Client: The target is the damage-inducible protein DinB from a Gemmatimonadota bacterium.

Target sequence: MSLSAHLIAQLDAELDASKRVIERIPESMYAWQPHDKSFKALDLATHVANLISWGAMILTTEDLDFASEEMQNWKPPTADTAGEVLQLLEQNGAQVRGILGSMSDEDLETSWTMRMGEQIYSSDPRHFAFARWVLAHQAHHRGQLTVYLRLRDVPVPGIFGPSADETEM

Starting minibinder sequence: SITLEEAIDEAIEVIREVAKENPDLKDLADEAISAAKIYQDDSSYDNREPLQESLRKILKKMRKDGIDSKKINVLSELLMHLVFQQ

The predicted pose of the binder on its target:
């Protein structure tokens, strides 16, 4: 199985998991946060969806320079509803899936660099950078979001097996 | 690697130096220092955006005025910490 086929399979699993969590967020939760330093719930969900779009950049460029004018002007997309977040998740997923489907193992073995001007933060094969900064990173935040659901007494979906609210077998 | 507190302290010192050397940046510098100090005292989620916006404004002007890239990088690092903070 090619590197792209493996990453697409993981991407599809992650998109489904995140969709199932995000669709649970009621409007009453959108501006709620468990702590003053934490994301508000809708912003956290939007962040999950936005992290998928970083896949397009990792897969189609050689580096990301955080000191660039483009990055300094960059603002994360926003959403006003969980439905809009789900649309963003779907759109970003489709874009990234299409790019992955066009990439060879050689393309995915090519190094991708995160830097601040001349200061290198990391330089790793694209397949590793994608798995780490897109898949694992958005899953990290989805995990935070399930705790938000629990704290607001919203049923938590079974993702990696059953939850206290759902049997998945 | 540097902590967020170290990044804020360094950014404030750079902004002061830039304002001293470039009087036309004084108002933007005062805005950014004020927002940075507010965030140092209360690093709540809602205090992130005012600091981000003030940094974007002064960075844009610093680039246009040809300010040294090392100083731009200091402020850029703080801005990116705020944008990507978990």
């Amino acid at each position: 199985m090619s590197l792209s086929a493996h990453l697409i399979a993981q991407l599809d699993a992650e998109l489904d998991a995140s969709k199932r969590v995000i669709e649970r967020i009621p409007e009453s939760m959108y501006a709620w946060q468990p702590h003053d330093k934490s994301f508000k719930a809708l912003d956290l969900a939007t962040h999950v969806a936005n992290l998928i779009s970083w896949g397009a950049m990792i897969l189609t460029t050689e580096d990301l320079d955080f000191a660039s004018e483009e990055m300094q002007n960059w603002k994360p997309p926003t959403a006003d509803t969980a439905g809009e977040v789900l649309q963003l998740l779907e759109q970003n997923g489709a874009q990234v899936r299409g790019i992955l489907g066009s990439m060879s193992d050689e393309d995915l073995e090519t190094s991708w660099t995160m830097r601040m001007g001349e200061q290198i933060y990391s330089s790793d094969p694209r397949h590793f950078a994608f798995a780490r900064w897109v898949l694992a990173h958005q899953a990290h935040h989805r995990g935070q979001l399930t705790v938000y659901l629990r704290l607001r007494d919203v049923p938590v979906p079974g993702i990696f097996g059953p939850s206290a609210d759902e049997t998945e077998m | 690697s540097i902590t967020l507190e170290e990044a804020i302290d360094e950014a404030i010192e750079v902004i002061r130096e830039v304002a001293k050397e470039n009087p036309d940046l004084k108002d933007l510098a005062d805005e950014a220092i004020s927002a940075a100090k507010i965030y140092q005292d209360d690093s709540s989620y809602d205090n992130r955006e005012p600091l981000q916006e003030s940094l974007r404004k002064i960075l844009k002007k610093m680039r246009k005025d040809g300010i040294d890239s090392k100083k731009i990088n200091v402020l850029s690092e703080l801005l990116m910490h705020l944008v990507f903070q978990q």

Consultant: All the structures and binding outcomes here are computational predictions, not measurements.

Client: What does R63N, in the binder's third helix, do?

Consultant: This mutant is predicted to bind more tightly. Arginine lies against the target's E69 and Q72, hydrogen bonding to Q72 and the backbone of A67. Asparagine gives up the A67 bond but keeps the E69 contact and the Q72 bond, so a compact polar side chain may be all this spot needs. R63N is carried forward.

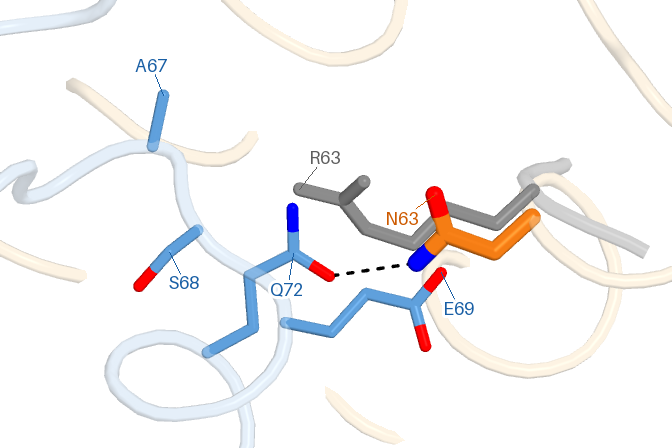
R63N near target A67, E69 and Q72, with the old side chain gray, the new one orange and target residues blue. Dashes in these pictures mark polar contacts in a single prediction; the discussion ignores those that don't recur across predictions.

Client: What about adding S44R/V83L?

Consultant: The pair outperforms the best design so far in silico, and both mutations stay. In the loop before the third helix, serine only rests against target D36, whereas arginine adds a salt bridge to it. In the fourth helix, leucine meets target W74 as valine does, with a longer hydrophobic reach. Either change could supply the gain.

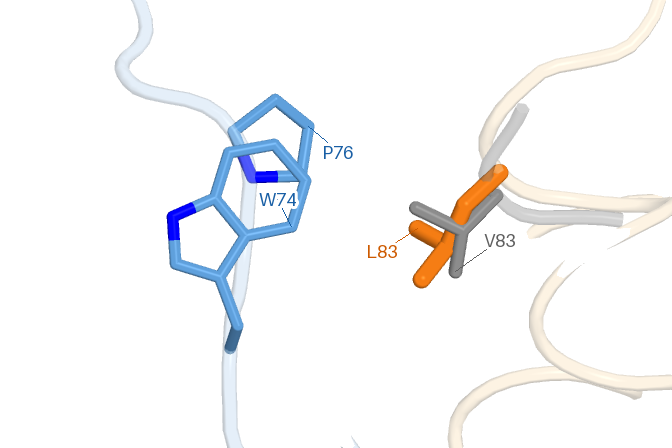
V83L beside target W74 and P76.

Client: How does N63S/E77P fare?

Consultant: It is expected to be a weaker binder. Serine loses the hydrogen bond to target Q72 and only grazes E69. Proline keeps glutamate's contact with target M116, but it lacks a backbone NH and may disturb the fourth helix. Neither mutation is kept.

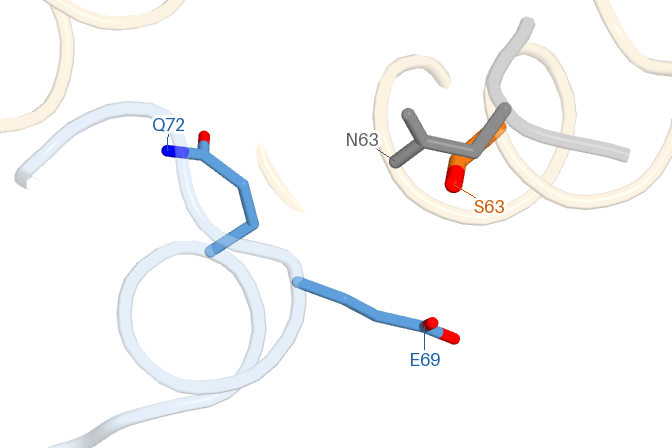
N63S with target E69 and Q72.

Client: And N63Q/F84Y?

Consultant: That mutant underperforms in silico and is dropped. Glutamine has asparagine's amide on a longer arm, yet loses the bond to target Q72. In the fourth helix, binder F84 nestles among the target's W54, F66, M71 and W74, while tyrosine retains only W54 and F66. Its hydroxyl may suit this hydrophobic patch poorly, though the mutations' effects cannot be separated.

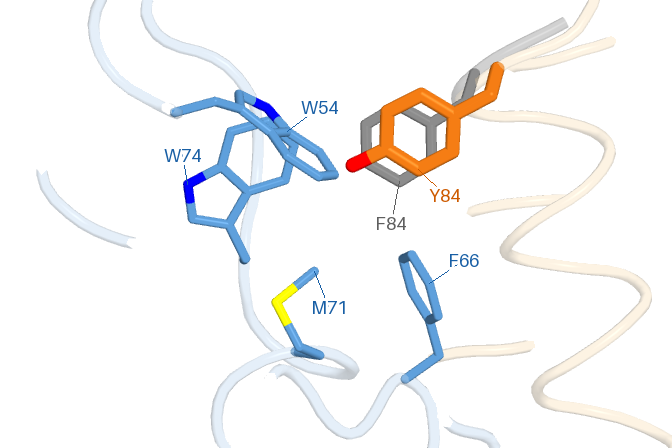
F84Y among target W54, F66, M71 and W74.

Client: What happens with E53K/L83D?

Consultant: Binding is predicted to be weaker, so both are discarded. E53, in the binder's third helix, forms a salt bridge with target K75; lysine carries the same charge as K75 and finds no lasting partner. Aspartate at 83 still touches target W74, but replacing leucine with a charge against that ring is probably costly too.

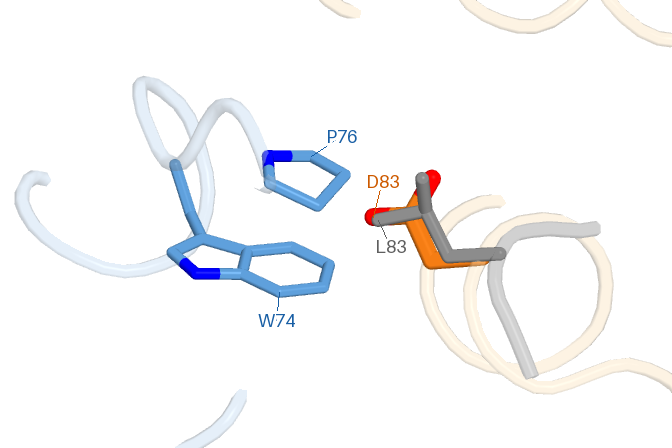
L83D next to target W74 and P76.

Client: What does S43Q do on its own?

Consultant: It performs about the same in silico. Whether serine or glutamine, this loop residue only brushes target K37, which suggests it contributes little to the interface. The binder keeps S43.

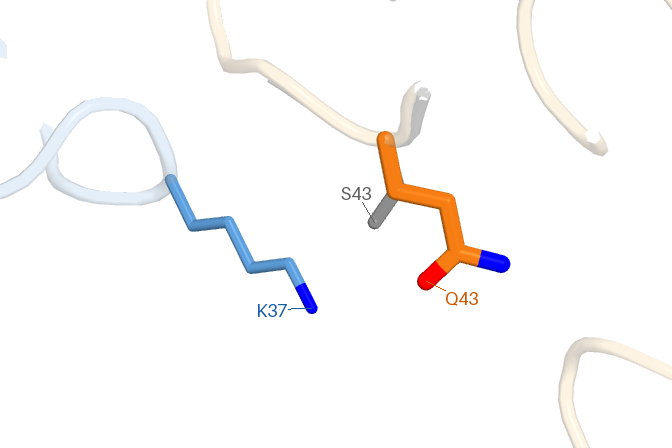
S43Q near target K37.

Client: And R56Y, in the third helix?

Consultant: This one is predicted to bind more weakly. Arginine hydrogen bonds to the backbone of target Q72 and W74, despite lying near the positive K75. Tyrosine removes that charge pairing and lies along the same stretch, but keeps only the W74 bond. Binder L79, M80 and F84 also lose touch with target Q72, M71 and W74, respectively, so the rigid ring may unsettle the neighboring helix's fit. The arginine stays.

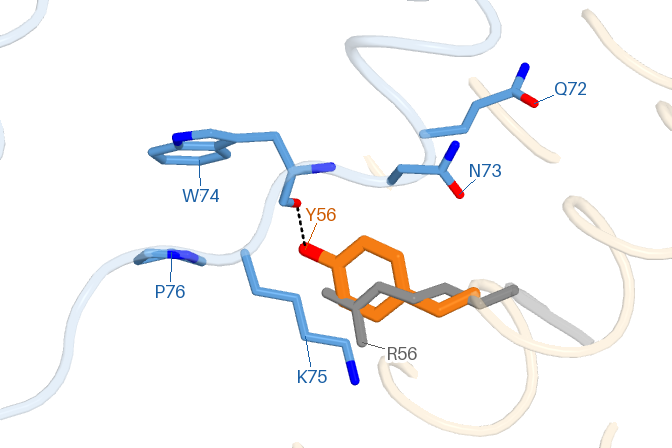
R56Y alongside target Q72, W74 and K75.

Client: How about L59N/Q86R?

Consultant: It underperforms the best design so far in silico and is set aside. Asparagine at 59 still meets target Q72 from the third helix, with less hydrophobic surface than leucine. At the binder's C-terminus, glutamine rests on target F39 and bonds to its backbone. Arginine loses that hold and only skims the target's H137, H140 and H141. Either loss could matter.

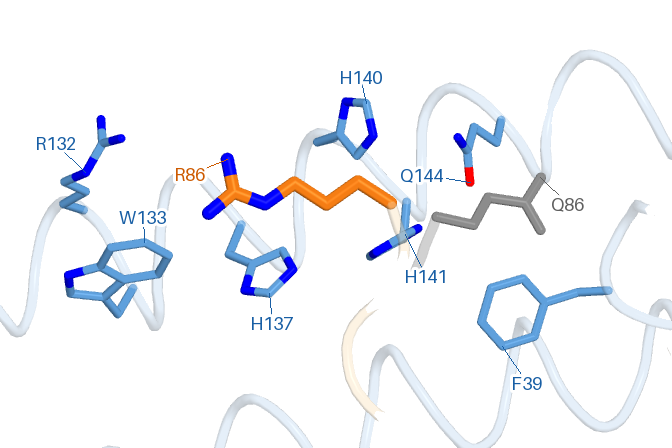
Q86R with target F39, H137, H140 and H141.

Client: What comes of R56Q/L83I?

Consultant: Predicted binding is essentially unchanged, and the pair is not adopted. Glutamine preserves arginine's hydrogen bonds to the backbone of target Q72 and W74, and isoleucine sits against W74 as leucine does. This hints that position 56 needs hydrogen bonding more than positive charge.

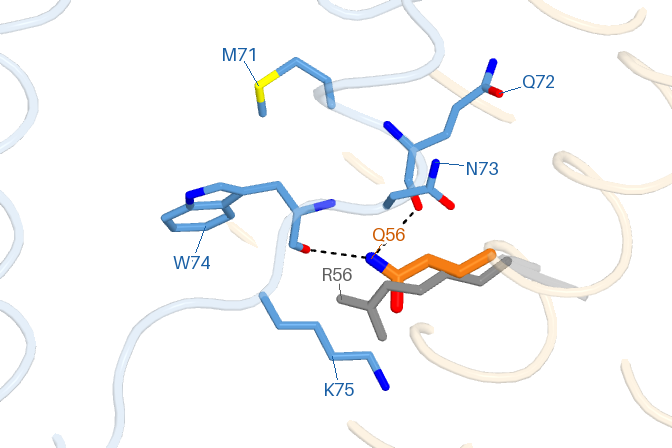
R56Q beside target Q72, W74 and K75.

Client: What about N73M, in the binder's fourth helix?

Consultant: It comes out about level in silico. Asparagine hardly reaches the target's A67, M116 and G117, while methionine settles against M116. That added hydrophobic contact brings no clear benefit, so the mutation is left out.

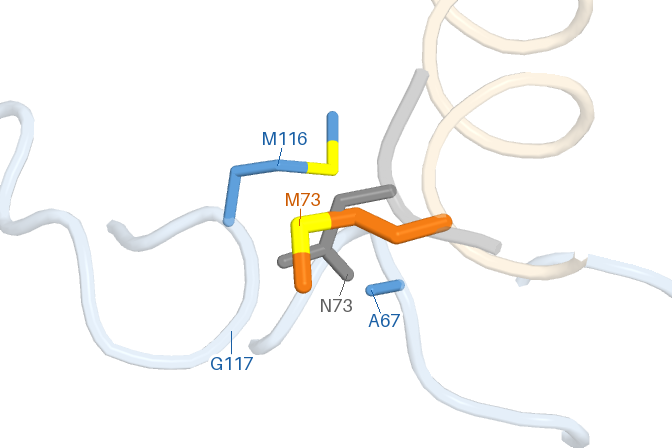
Binder N73M near target A67, M116 and G117.

Client: How does Y45F/L83V compare?

Consultant: It is expected to be a weaker binder and is not kept. Binder Y45, at the start of the third helix, lies across target S38, F39 and K40 and hydrogen bonds to D43. Phenylalanine retains a backbone bond to target D36 but, lacking the hydroxyl, loses the D43 bond, along with the K40 contact. Valine still touches target W74, though it undoes part of an earlier favorable pair, so the hydroxyl may not be the whole explanation.

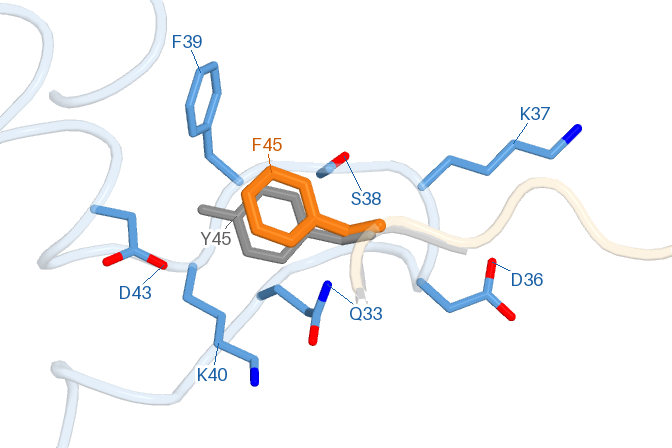
Y45F with target D36, S38, F39, K40 and D43.

Client: And R56F/F84A?

Consultant: This mutant is predicted to bind far more weakly. Phenylalanine at 56 touches target Q72, but its ring cannot make arginine's hydrogen bonds. Alanine at 84 has no stable contact with the target's W54, F66, M71 and W74, probably leaving that patch poorly filled. Binder L79, M80 and L83 lose contacts too. Both mutations are rejected.

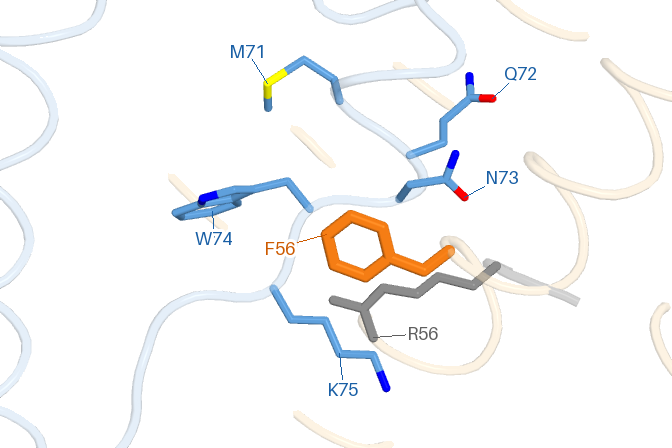
R56F near target Q72, W74 and K75.

Client: What is the result for R44N/Y45A?

Consultant: It underperforms by a wide margin in silico and is dropped. Asparagine remains against target D36 without arginine's salt bridge. Alanine loses tyrosine's hydrogen bonds and broad contact, scarcely reaching D36. The salt bridge from binder D46 to target K40 also disappears, suggesting that these neighboring interactions support one another.

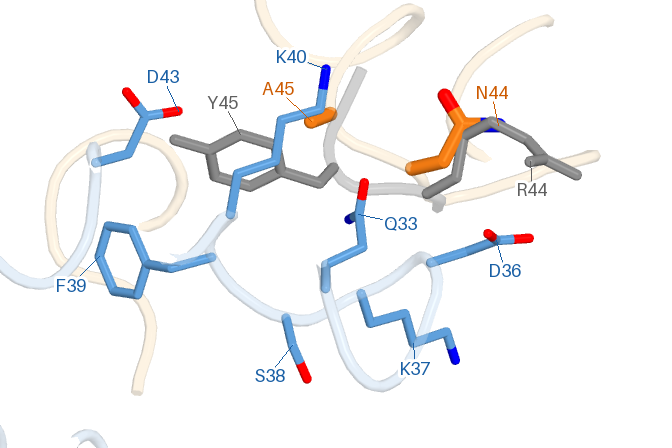
R44N/Y45A facing target D36, F39, K40 and D43.

Client: What about R56Y/N63I?

Consultant: A much weaker binder is expected, so neither is retained. Both new side chains touch target Q72, but the hydrogen bonds made by arginine and asparagine are gone, and the fourth helix loses contacts with target M71, Q72 and W74. The drop exceeds that of R56Y alone, which suggests that the amide at 63 matters, at least alongside this tyrosine.

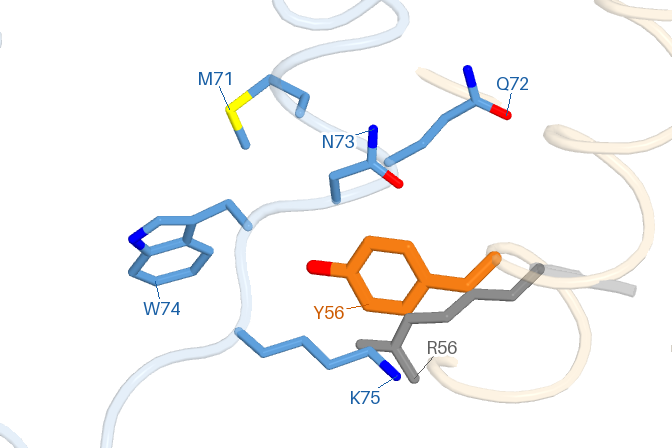
R56Y with target M71, Q72, W74 and K75.

Client: How does L59T/F84W do?

Consultant: It is predicted to bind more weakly and is not carried forward. Threonine, shorter than leucine, almost loses contact with target Q72. Tryptophan keeps the target's W54 and F66 but trades M71 and W74 for W133 and H137. Binder S76 also loses its hydrogen bond to target Q72. The larger ring may shift the fourth helix, or the smaller threonine may leave Q72 less well held.

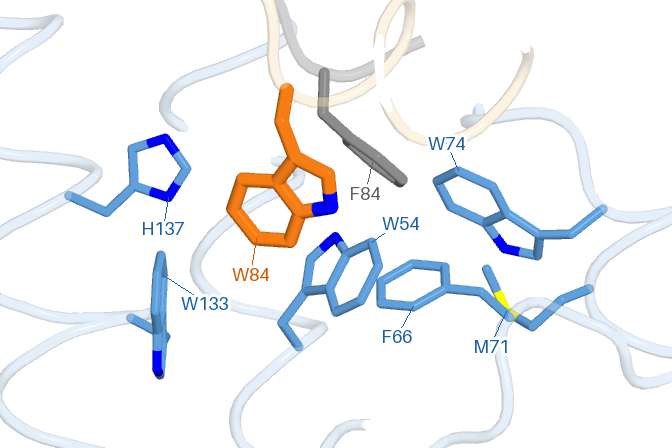
F84W among target W54, F66, M71, W74, W133 and H137.

Client: And N73I/Q86D?

Consultant: This mutant is expected to be a stronger binder, and both mutations are kept. Isoleucine rests on target M116, which asparagine only grazes. The terminal aspartate exchanges glutamine's hold on target F39 for hydrogen bonds to H140 and Q144, whose side chains can donate to a carboxylate. Since methionine at 73 reaches M116 without benefit, the aspartate may matter more, but no mutant isolates it.

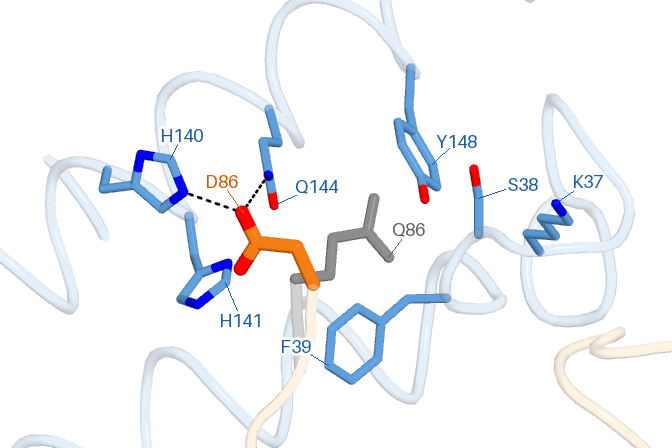
Q86D with target F39, H140 and Q144.

Client: Which design is best overall?

Consultant: The one carrying S44R/R63N/N73I/V83L/Q86D. It is predicted to bind far more tightly than the starting design, and its interface is modelled with confidence.

Final sequence: SITLEEAIDEAIEVIREVAKENPDLKDLADEAISAAKIYQDDSRYDNREPLQESLRKILKKMNKDGIDSKKIIVLSELLMHLLFQD

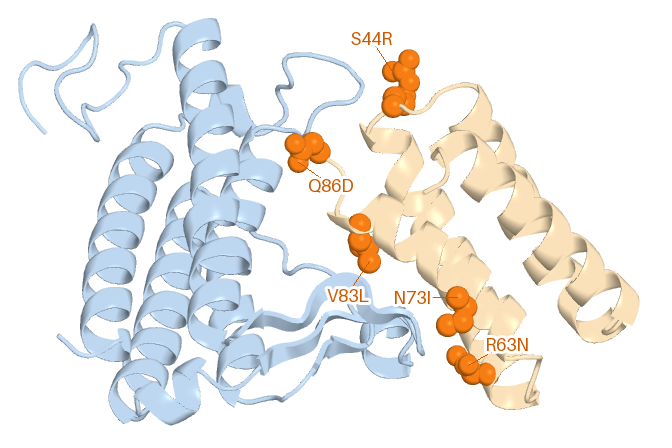
The final complex, with the target pale blue, the binder pale orange and the side chains that differ from the start as orange spheres.

Client: So what does this target want from a binder?

Consultant: The predictions favor a hydrophobic center flanked by well-placed polar groups, though much of the evidence comes from paired mutations. In the center, binder F84 and M80 cover the target patch around F66 and M71, leucine or isoleucine at 83 meets target W74, and binder I73 lies on target M116. Around target Q72, the favored binder residues are L59, N63 and a flexible hydrogen bond donor at 56, such as arginine or glutamine.

The target stretch from D36 to D43 is best matched by binder Y45, with R44 and D46 forming salt bridges on either side. Binder E53 complements target K75, and D86 accepts hydrogen bonds from target H140 and Q144.

The predictions disfavor aromatic rings at 56, and designs that shrink or enlarge F84, trim Y45, shorten L59 or replace N63 with serine, glutamine or isoleucine. They also argue against positive charge at 53 or 86, negative charge at 83 and proline within the fourth helix.